The starting design was a nanobody that sat against strands and loops of 5-hydroxyisourate hydrolase, using all three CDRs and part of its framework.

Target sequence: MSRSHITTHVLDTGTGRPAVGVSARLDRQTPDGWQEVAEGTTDDDGRITSLGPEALEAGTYRIDFETGSYFAAANTETFFPSVSLIFELTDPAQHYHVPLLISPFAYSTYRGS

Starting nanobody: QVQLQESGGGLVQAGGSLRLSCAASGSDGIALVEDWDRQAPGKQRELVATIDFLGITAYADSVKGRFTISRDNAKNTVYLQMNSLKPEDTAVYYCNALYLIGDDEYKFYWGQGTQVTVSS

Predicted starting complex, target first:
Amino acid sequence: MSRSHITTHVLDTGTGRPAVGVSARLDRQTPDGWQEVAEGTTDDDGRITSLGPEALEAGTYRIDFETGSYFAAANTETFFPSVSLIFELTDPAQHYHVPLLISPFAYSTYRGS
Amino acid sequence: QVQLQESGGGLVQAGGSLRLSCAASGSDGIALVEDWDRQAPGKQRELVATIDFLGITAYADSVKGRFTISRDNAKNTVYLQMNSLKPEDTAVYYCNALYLIGDDEYKFYWGQGTQVTVSS
């Protein structure tokens, strides 16, 4: 099964379910600012496995998650209108999994496998 | 497989305190986030308190300053200390946990709930 070089998994810890239908945008940092690489939406398991190409160059990347819209669709107020994660892709031979654990008033992330 | 068991609920007068426990037993894995939720009759379930794998806690505004979530890793147990209880805290309280199993498998587990009733 092919997958993008960067993948993510959004889990709604407030409801105890995958966060389905969360939109995300992947950008790469350039001297002129951020350049869009891809967009994706979490599937029924809360994953985005097709977020850009299968091979990316080393660089600084940003994923913006539209978590506010996700919570708004559930009639749930949130402190965070969105979540933006910036990370380094330093070794193009490695896979980069960037999970996001969300609730209405907290989030957590870490580098996954 | 992980099983979560809540205990410590009951009837208490307004202004009183209770401590809920959520004991985890079962298979391997790392608890990434552990939460307490509650659901009052006729209301939607709401997140009350959360603690993540770094021990960072956060609370709903309605309980901030009165409730404290904590974890005892040696006992695989998460607690919710509820002080200054009000009748509006009456609800079934559920614990739940997100576990990382192996490298990339994420599983949610839920307890059965424990009733807290706060009389005026």

Numbering runs sequentially along each chain rather than following an antibody scheme. All structures and outcomes here were model-based predictions, untested by experiment.

The binder's Leu32, Val33, Leu98, Tyr106 and Phe108 covered a largely nonpolar patch around the target's Leu11, Thr13, Leu101 and Tyr110. Its Leu47, Ala58 and Ala60 gathered around target Phe105, while its Asp52 and Asp104 made polar contacts. Each variant was built on, and compared with, the best design so far, which we will call the template.

We began in CDR3 with L98G/D104P. Leu98 had packed against the target's Leu11, Thr13 and Leu101, while Asp104 had a salt bridge and backbone hydrogen bond to target Arg47, plus a hydrogen bond to His97. For this variant, binding probably deteriorated sharply, and no reliable pose emerged. Glycine may have left a cavity, or proline may have distorted the loop.

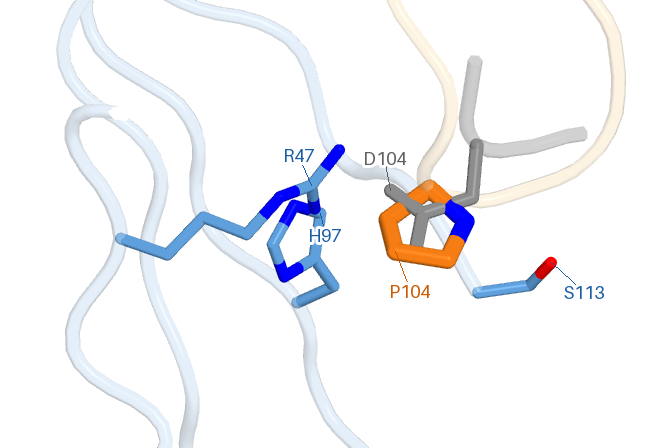
D104P near target Arg47, His97 and Ser113, with the old side chain gray, the new one orange and target residues blue. Throughout, dashed lines are the polar contacts of just the one model drawn; the text goes by what most predictions agree on, which may be fewer bonds.

D104L/F108T replaced the same aspartate along with CDR3's Phe108, which had lain across the target's Leu11, Asp12, Thr13, Gly16 and Arg17. In the model, the pair rendered the binder far less sticky, with no convincing placement. Threonine could hardly cover the surface of an aromatic ring, although the mutation at 104 might also have contributed.

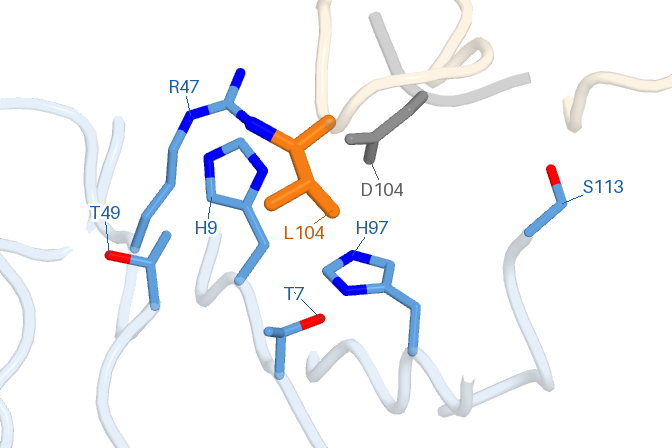
D104L near target His9, Arg47, His97 and Ser113.

Next came D52N/Y106F. In CDR2, Asp52 had hydrogen-bonded to target Ser108. In CDR3, Tyr106 had rested on the target's His9, Leu11 and Tyr110, also hydrogen-bonding to that tyrosine. The mutations were predicted to make the nanobody bind worse, and its pose became uncertain. Both preserved shape, so the missing charge or the missing hydroxyl may have mattered.

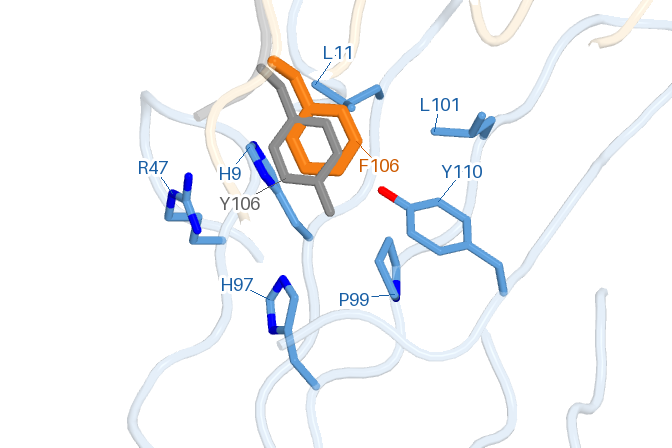
Y106F among target His9, Leu11, Leu101 and Tyr110.

T50V/D103E involved lighter contacts: Thr50 in CDR2 had grazed target Phe105 and Ala106, and Asp103 in CDR3 had grazed Ser113. Applied to the template, the pair was computed to be roughly binding-neutral and was not kept. The new residues touched the same partners just as lightly, and binder Asn96 gained a hydrogen bond to the backbone of target Thr13. These marginal sites apparently tolerated similar side chains.

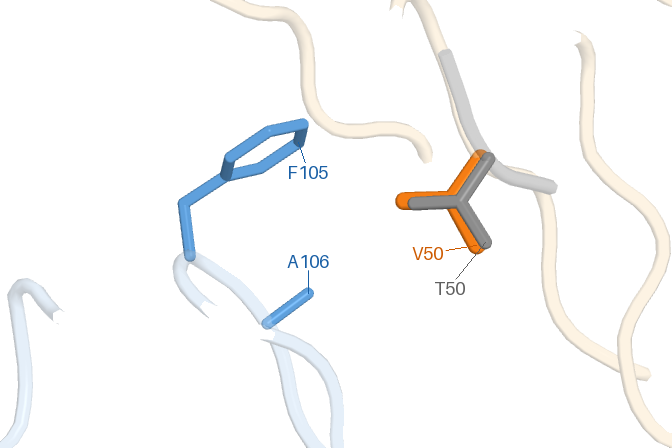
T50V beside target Phe105 and Ala106.

D52A/D103T changed the aspartates that had bonded to target Ser108 and brushed Ser113. Binding probably deteriorated greatly, and the model could not settle on a pose. Alanine has no side-chain hydrogen-bonding group, which made position 52 the likelier cause, though the effects were not separated.

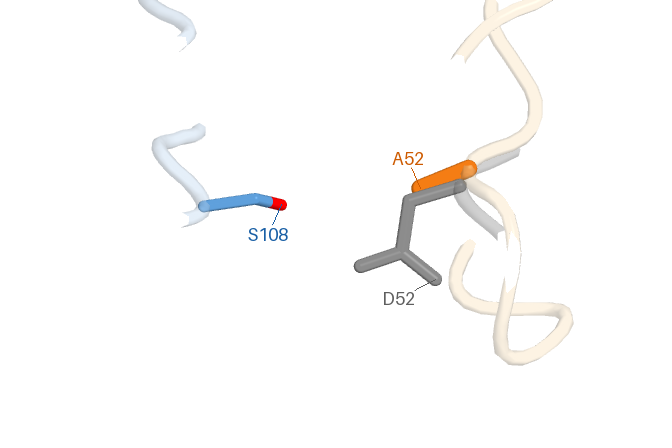
D52A beside target Ser108.

D103L/F108N again altered the light contact with target Ser113, together with the ring lying between target Leu11 and Arg17. This rendered the modelled binder much less sticky, without a dependable pose. A small polar amide was presumably a poor replacement for a broad hydrophobic face.

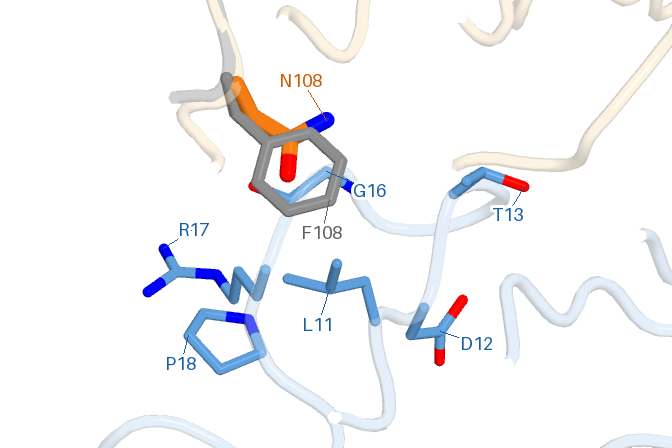
F108N, laid onto the earlier design's pose, near target Leu11, Thr13, Gly16 and Arg17.

D103S/F108R revisited those two residues and their contacts. The prediction was that it made the nanobody bind far worse, again with no trustworthy placement. Arginine had length, but would have brought positive charge near target Leu11 and Arg17, probably an unwelcome setting. A contribution from Ser103 in the binder remained possible.

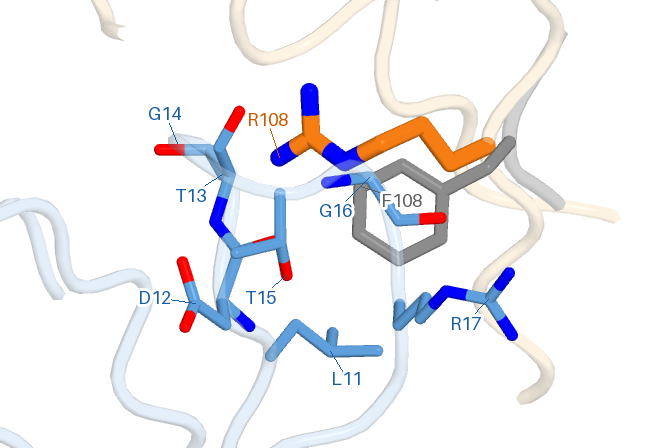
F108R, laid onto the earlier design's pose, near target Leu11, Asp12, Thr13 and Arg17.

D52Y changed only the hydrogen-bonding partner of target Ser108. Applied to the template, it strongly disfavored predicted binding and left no credible pose. Here the cost belonged to a single position. Tyrosine can hydrogen-bond too, but taken with the asparagine and alanine variants, the result suggested a site suited to a short, charged acceptor.

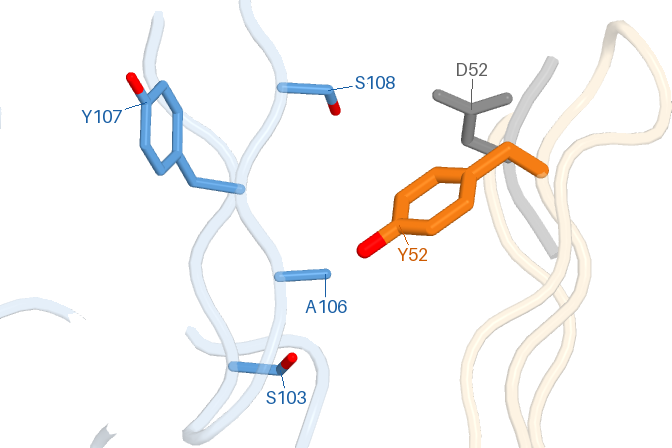
D52Y near target Ser103, Ala106, Tyr107 and Ser108.

Y106F/F108K altered both CDR3 rings flanking target Leu11, one of them hydrogen-bonded to target Tyr110. For this variant, binding probably deteriorated, and the pose was unresolved. Losing the hydroxyl, or putting a flexible, charged lysine in place of a flat ring, could each have been responsible.

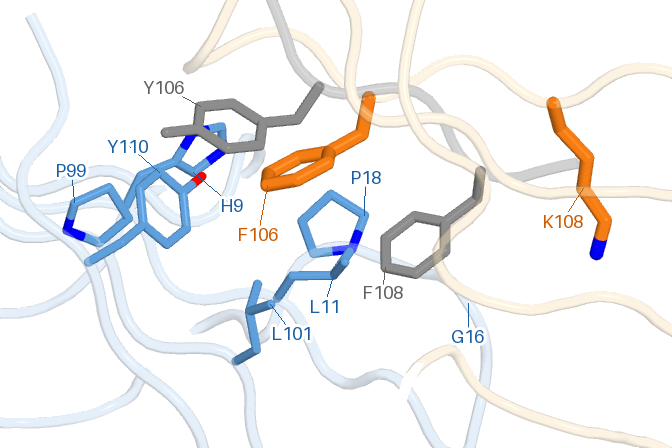
Y106F/F108K near target His9, Leu11, Gly16 and Tyr110.

D104T singled out the aspartate that had engaged target Arg47 and His97. In the model, it rendered the binder neither appreciably more nor less sticky, and the template stayed. Threonine kept the backbone hydrogen bond to Arg47 but lost the salt bridge and the His97 bond. The charge therefore seemed dispensable, which pointed suspicion toward L98G and F108T in the earlier pairs, without clearing proline or leucine at 104.

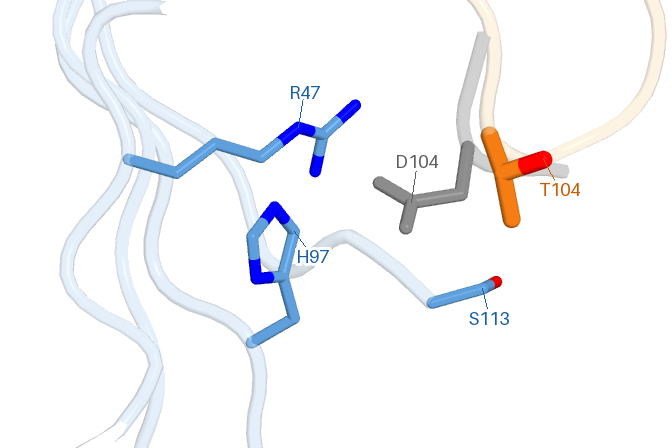
D104T near target Arg47, His97 and Ser113.

Y59H replaced a CDR2 tyrosine that had only skimmed target Phe105. It was predicted to make the nanobody bind better, and this variant became the template. Histidine skimmed Phe105 in much the same way, so although the gain belonged to this mutation, the contacts did not explain it.

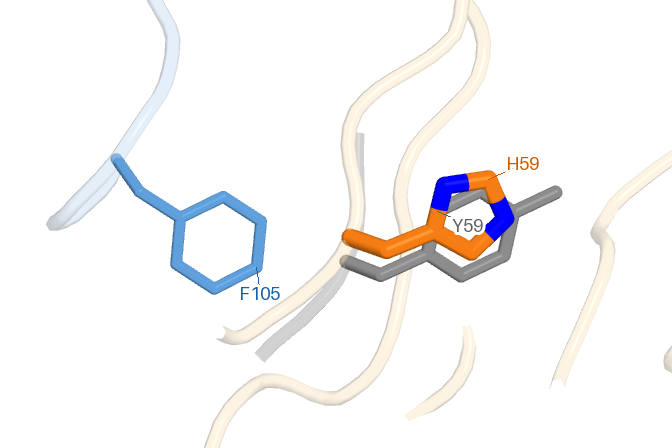
Y59H beside target Phe105.

L54K/E105D changed a CDR2 leucine and a CDR3 glutamate, neither in steady contact with the target. Applied to the template, the pair favored computed binding and was carried forward with His59. Lys54 lightly touched target Thr109, while Asp105 stayed out of contact. The binder's Asp52 now also packed against Ser108, and its Phe108 lost touch with Asp12. Lysine may have suited an exposed edge better than leucine, but neither mutation could be credited alone.

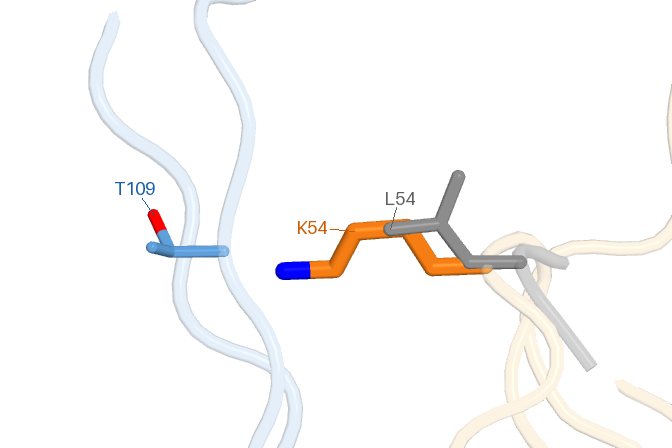
L54K beside target Thr109.

G102S changed a CDR3 glycine with no lasting target contact. Binding probably persisted about unchanged, and the mutation was not retained. Serine found no partner either, although binder Asp104 regained its hydrogen bond to target His97 and packed against it. As with D104T, that contact appeared to count for little.

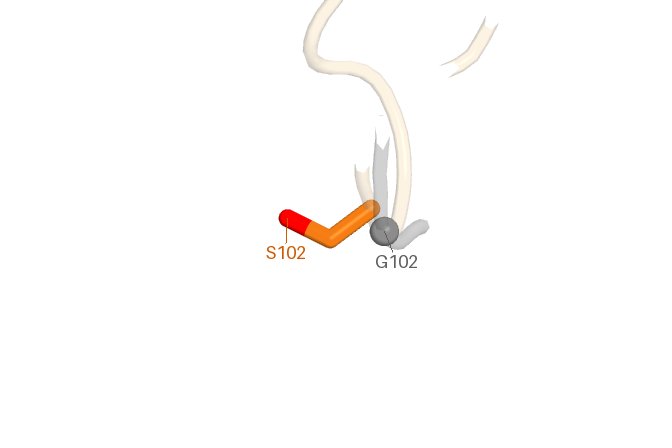
G102S, with no target residue close enough to be drawn.

In L98V/Y106L, the original leucine had touched target Leu11, Thr13 and Leu101. The tyrosine, in this template, had packed on His9 and Leu11 and hydrogen-bonded to target Asp45. The pair rendered the modelled binder less sticky. Val98 no longer reached Leu101, Leu106 kept the packing but lost the hydrogen bond, and binder Phe108 slipped off Arg17. Hydrophobicity alone seemed insufficient, with reach and a polar tip probably mattering too.

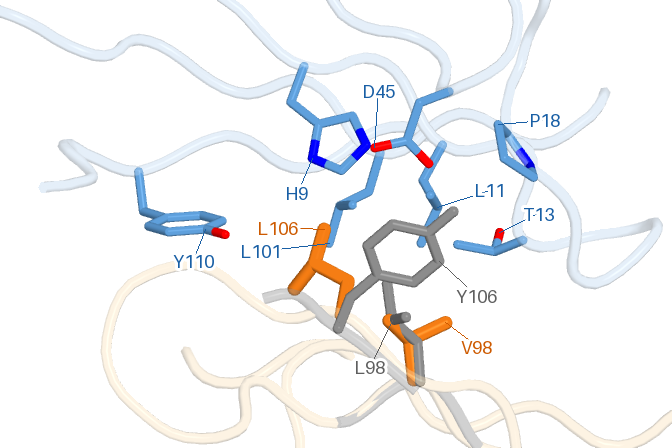
L98V/Y106L among target His9, Leu11, Thr13, Asp45 and Leu101.

D52Y/Y106R replaced the residues hydrogen-bonded to target Ser108 and Asp45. It was expected to make the nanobody bind far worse, and no firm pose was found. Arginine might in principle have paired with Asp45, but it evidently did not offset D52Y, which had already been costly alone.

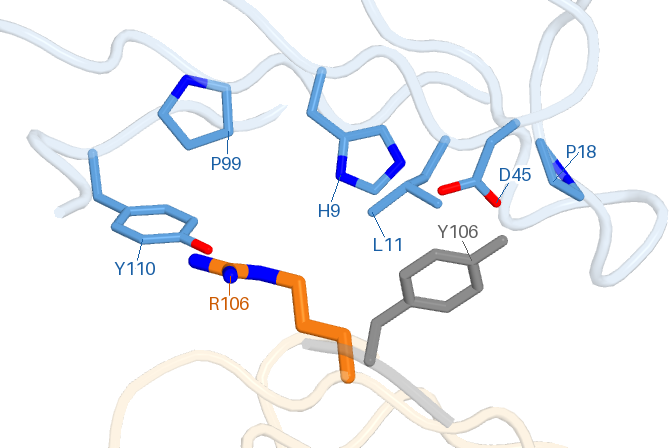
Y106R, laid onto the earlier design's pose, near target His9, Leu11, Asp45 and Tyr110.

D52S/L98A changed the aspartate against target Ser108 and the leucine against Leu11, Thr13 and Leu101. Applied to the template, it heavily disfavored predicted binding, leaving the placement uncertain. Serine lacked the carboxylate and alanine most of the hydrophobic bulk, so either could have undermined the interface.

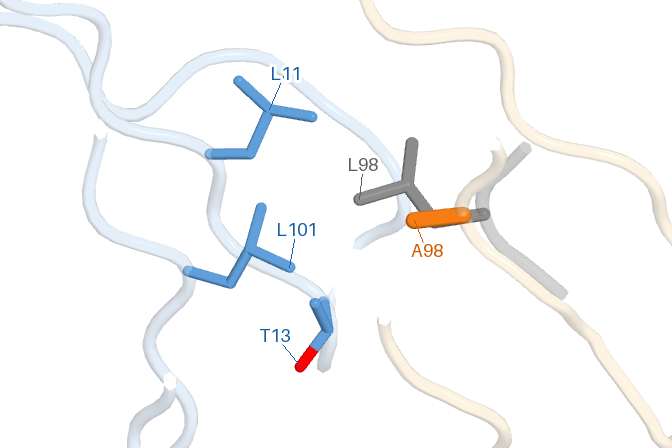
L98A near target Leu11, Thr13 and Leu101.

F53W/Y106L paired CDR2's Phe53, which had leaned on target Tyr110, with the tyrosine contacting His9, Leu11 and Asp45. Binding probably deteriorated severely, with no reliable pose. Leucine again could not supply a hydroxyl. Since the earlier Leu106 variant had held its pose, the larger tryptophan may have added crowding, though that was not isolated.

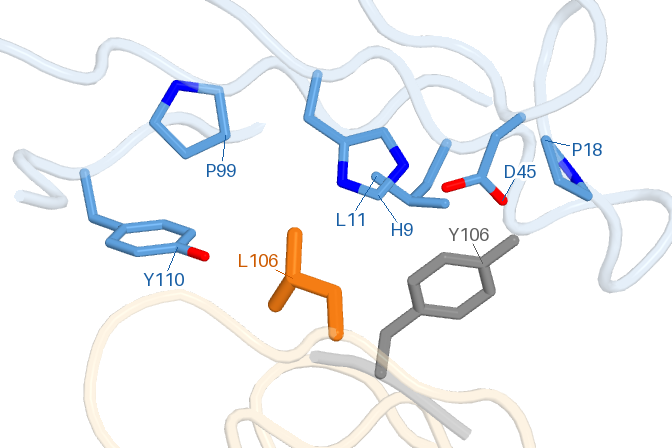
Y106L near target His9, Leu11, Asp45 and Tyr110.

A31L/T57P changed a CDR1 and a CDR2 residue, neither of which had steadily touched the target. In the model, the pair rendered the binder stickier, and it became the template. Both new residues stayed out of contact. Binder Leu47 gained packing on target Gly14, while Val33, Asp52 and Leu98 lost packing on target Leu101, Ser108 and Thr13, respectively. These shifts did not readily explain the gain; proline might have stiffened CDR2, or leucine supported CDR1.

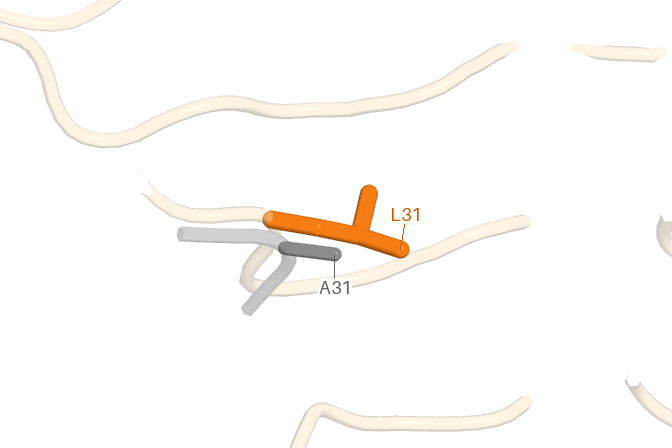
A31L, with no target residue close enough to be drawn.

L32Y/F108T replaced CDR1's Leu32, which had nestled against target Leu101 and Tyr110, and the phenylalanine covering Leu11, Thr13, Gly16 and Arg17. It was predicted to make the nanobody bind far worse, without a convincing pose. Threonine at 108 had now accompanied two large losses, suggesting that the ring mattered and leaving the effect of Tyr32 unknown.

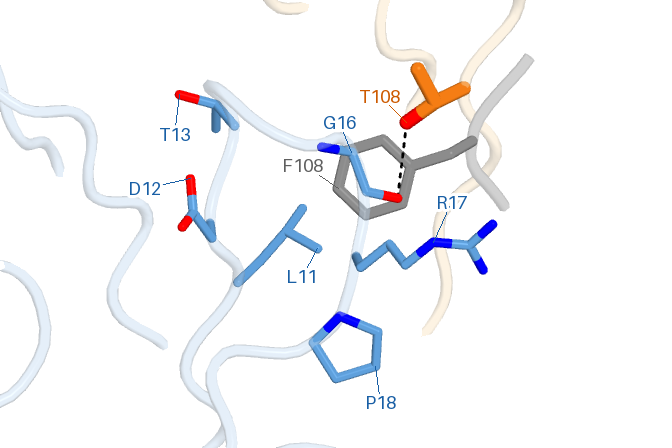
F108T near target Leu11, Thr13, Gly16 and Arg17.

The best design overall thus carried A31L/L54K/T57P/Y59H/E105D. Its predicted binding was far better than that of the start, with moderate confidence in the modelled interface.

Final nanobody: QVQLQESGGGLVQAGGSLRLSCAASGSDGILLVEDWDRQAPGKQRELVATIDFKGIPAHADSVKGRFTISRDNAKNTVYLQMNSLKPEDTAVYYCNALYLIGDDDYKFYWGQGTQVTVSS

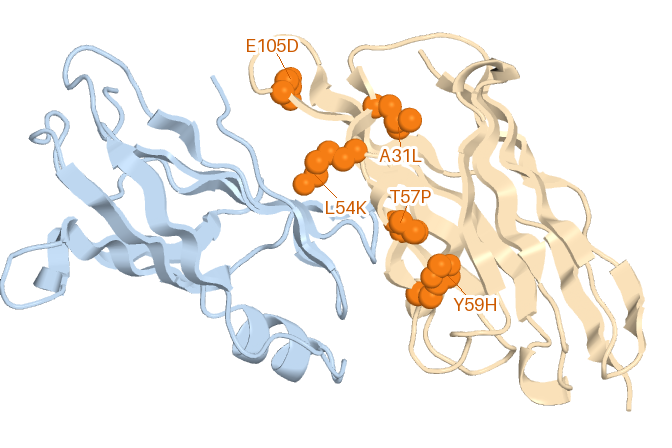
The final complex, with the target pale blue, the binder pale orange and side chains that differ from the start shown as orange spheres.

So what did this target want? The predictions favored hydrophobic cover around its Leu11 and Leu101, supplied by a full-length leucine at binder position 98 and a phenylalanine at 108. They also favored tyrosine at 106, packing on target His9 and Leu11 while offering its hydroxyl to Asp45, and aspartate at 52 facing target Ser108. Only position 52 among these was varied alone, so the others rested on recurring patterns. At 104, the backbone bond to target Arg47 appeared sufficient without the charge.

The binder's Leu32 and Val33 completed the central patch, Leu47, Ala58 and Ala60 surrounded target Phe105, and Trp110 lay on Thr15 and Gly16, although their individual preferences were not established. The predictions argued against replacing Asp52, shrinking Leu98, removing the hydroxyl of Tyr106, or putting small or charged residues at 108. They favored keeping that core intact and varying its surroundings, where every computed gain had come from residues with little or no target contact.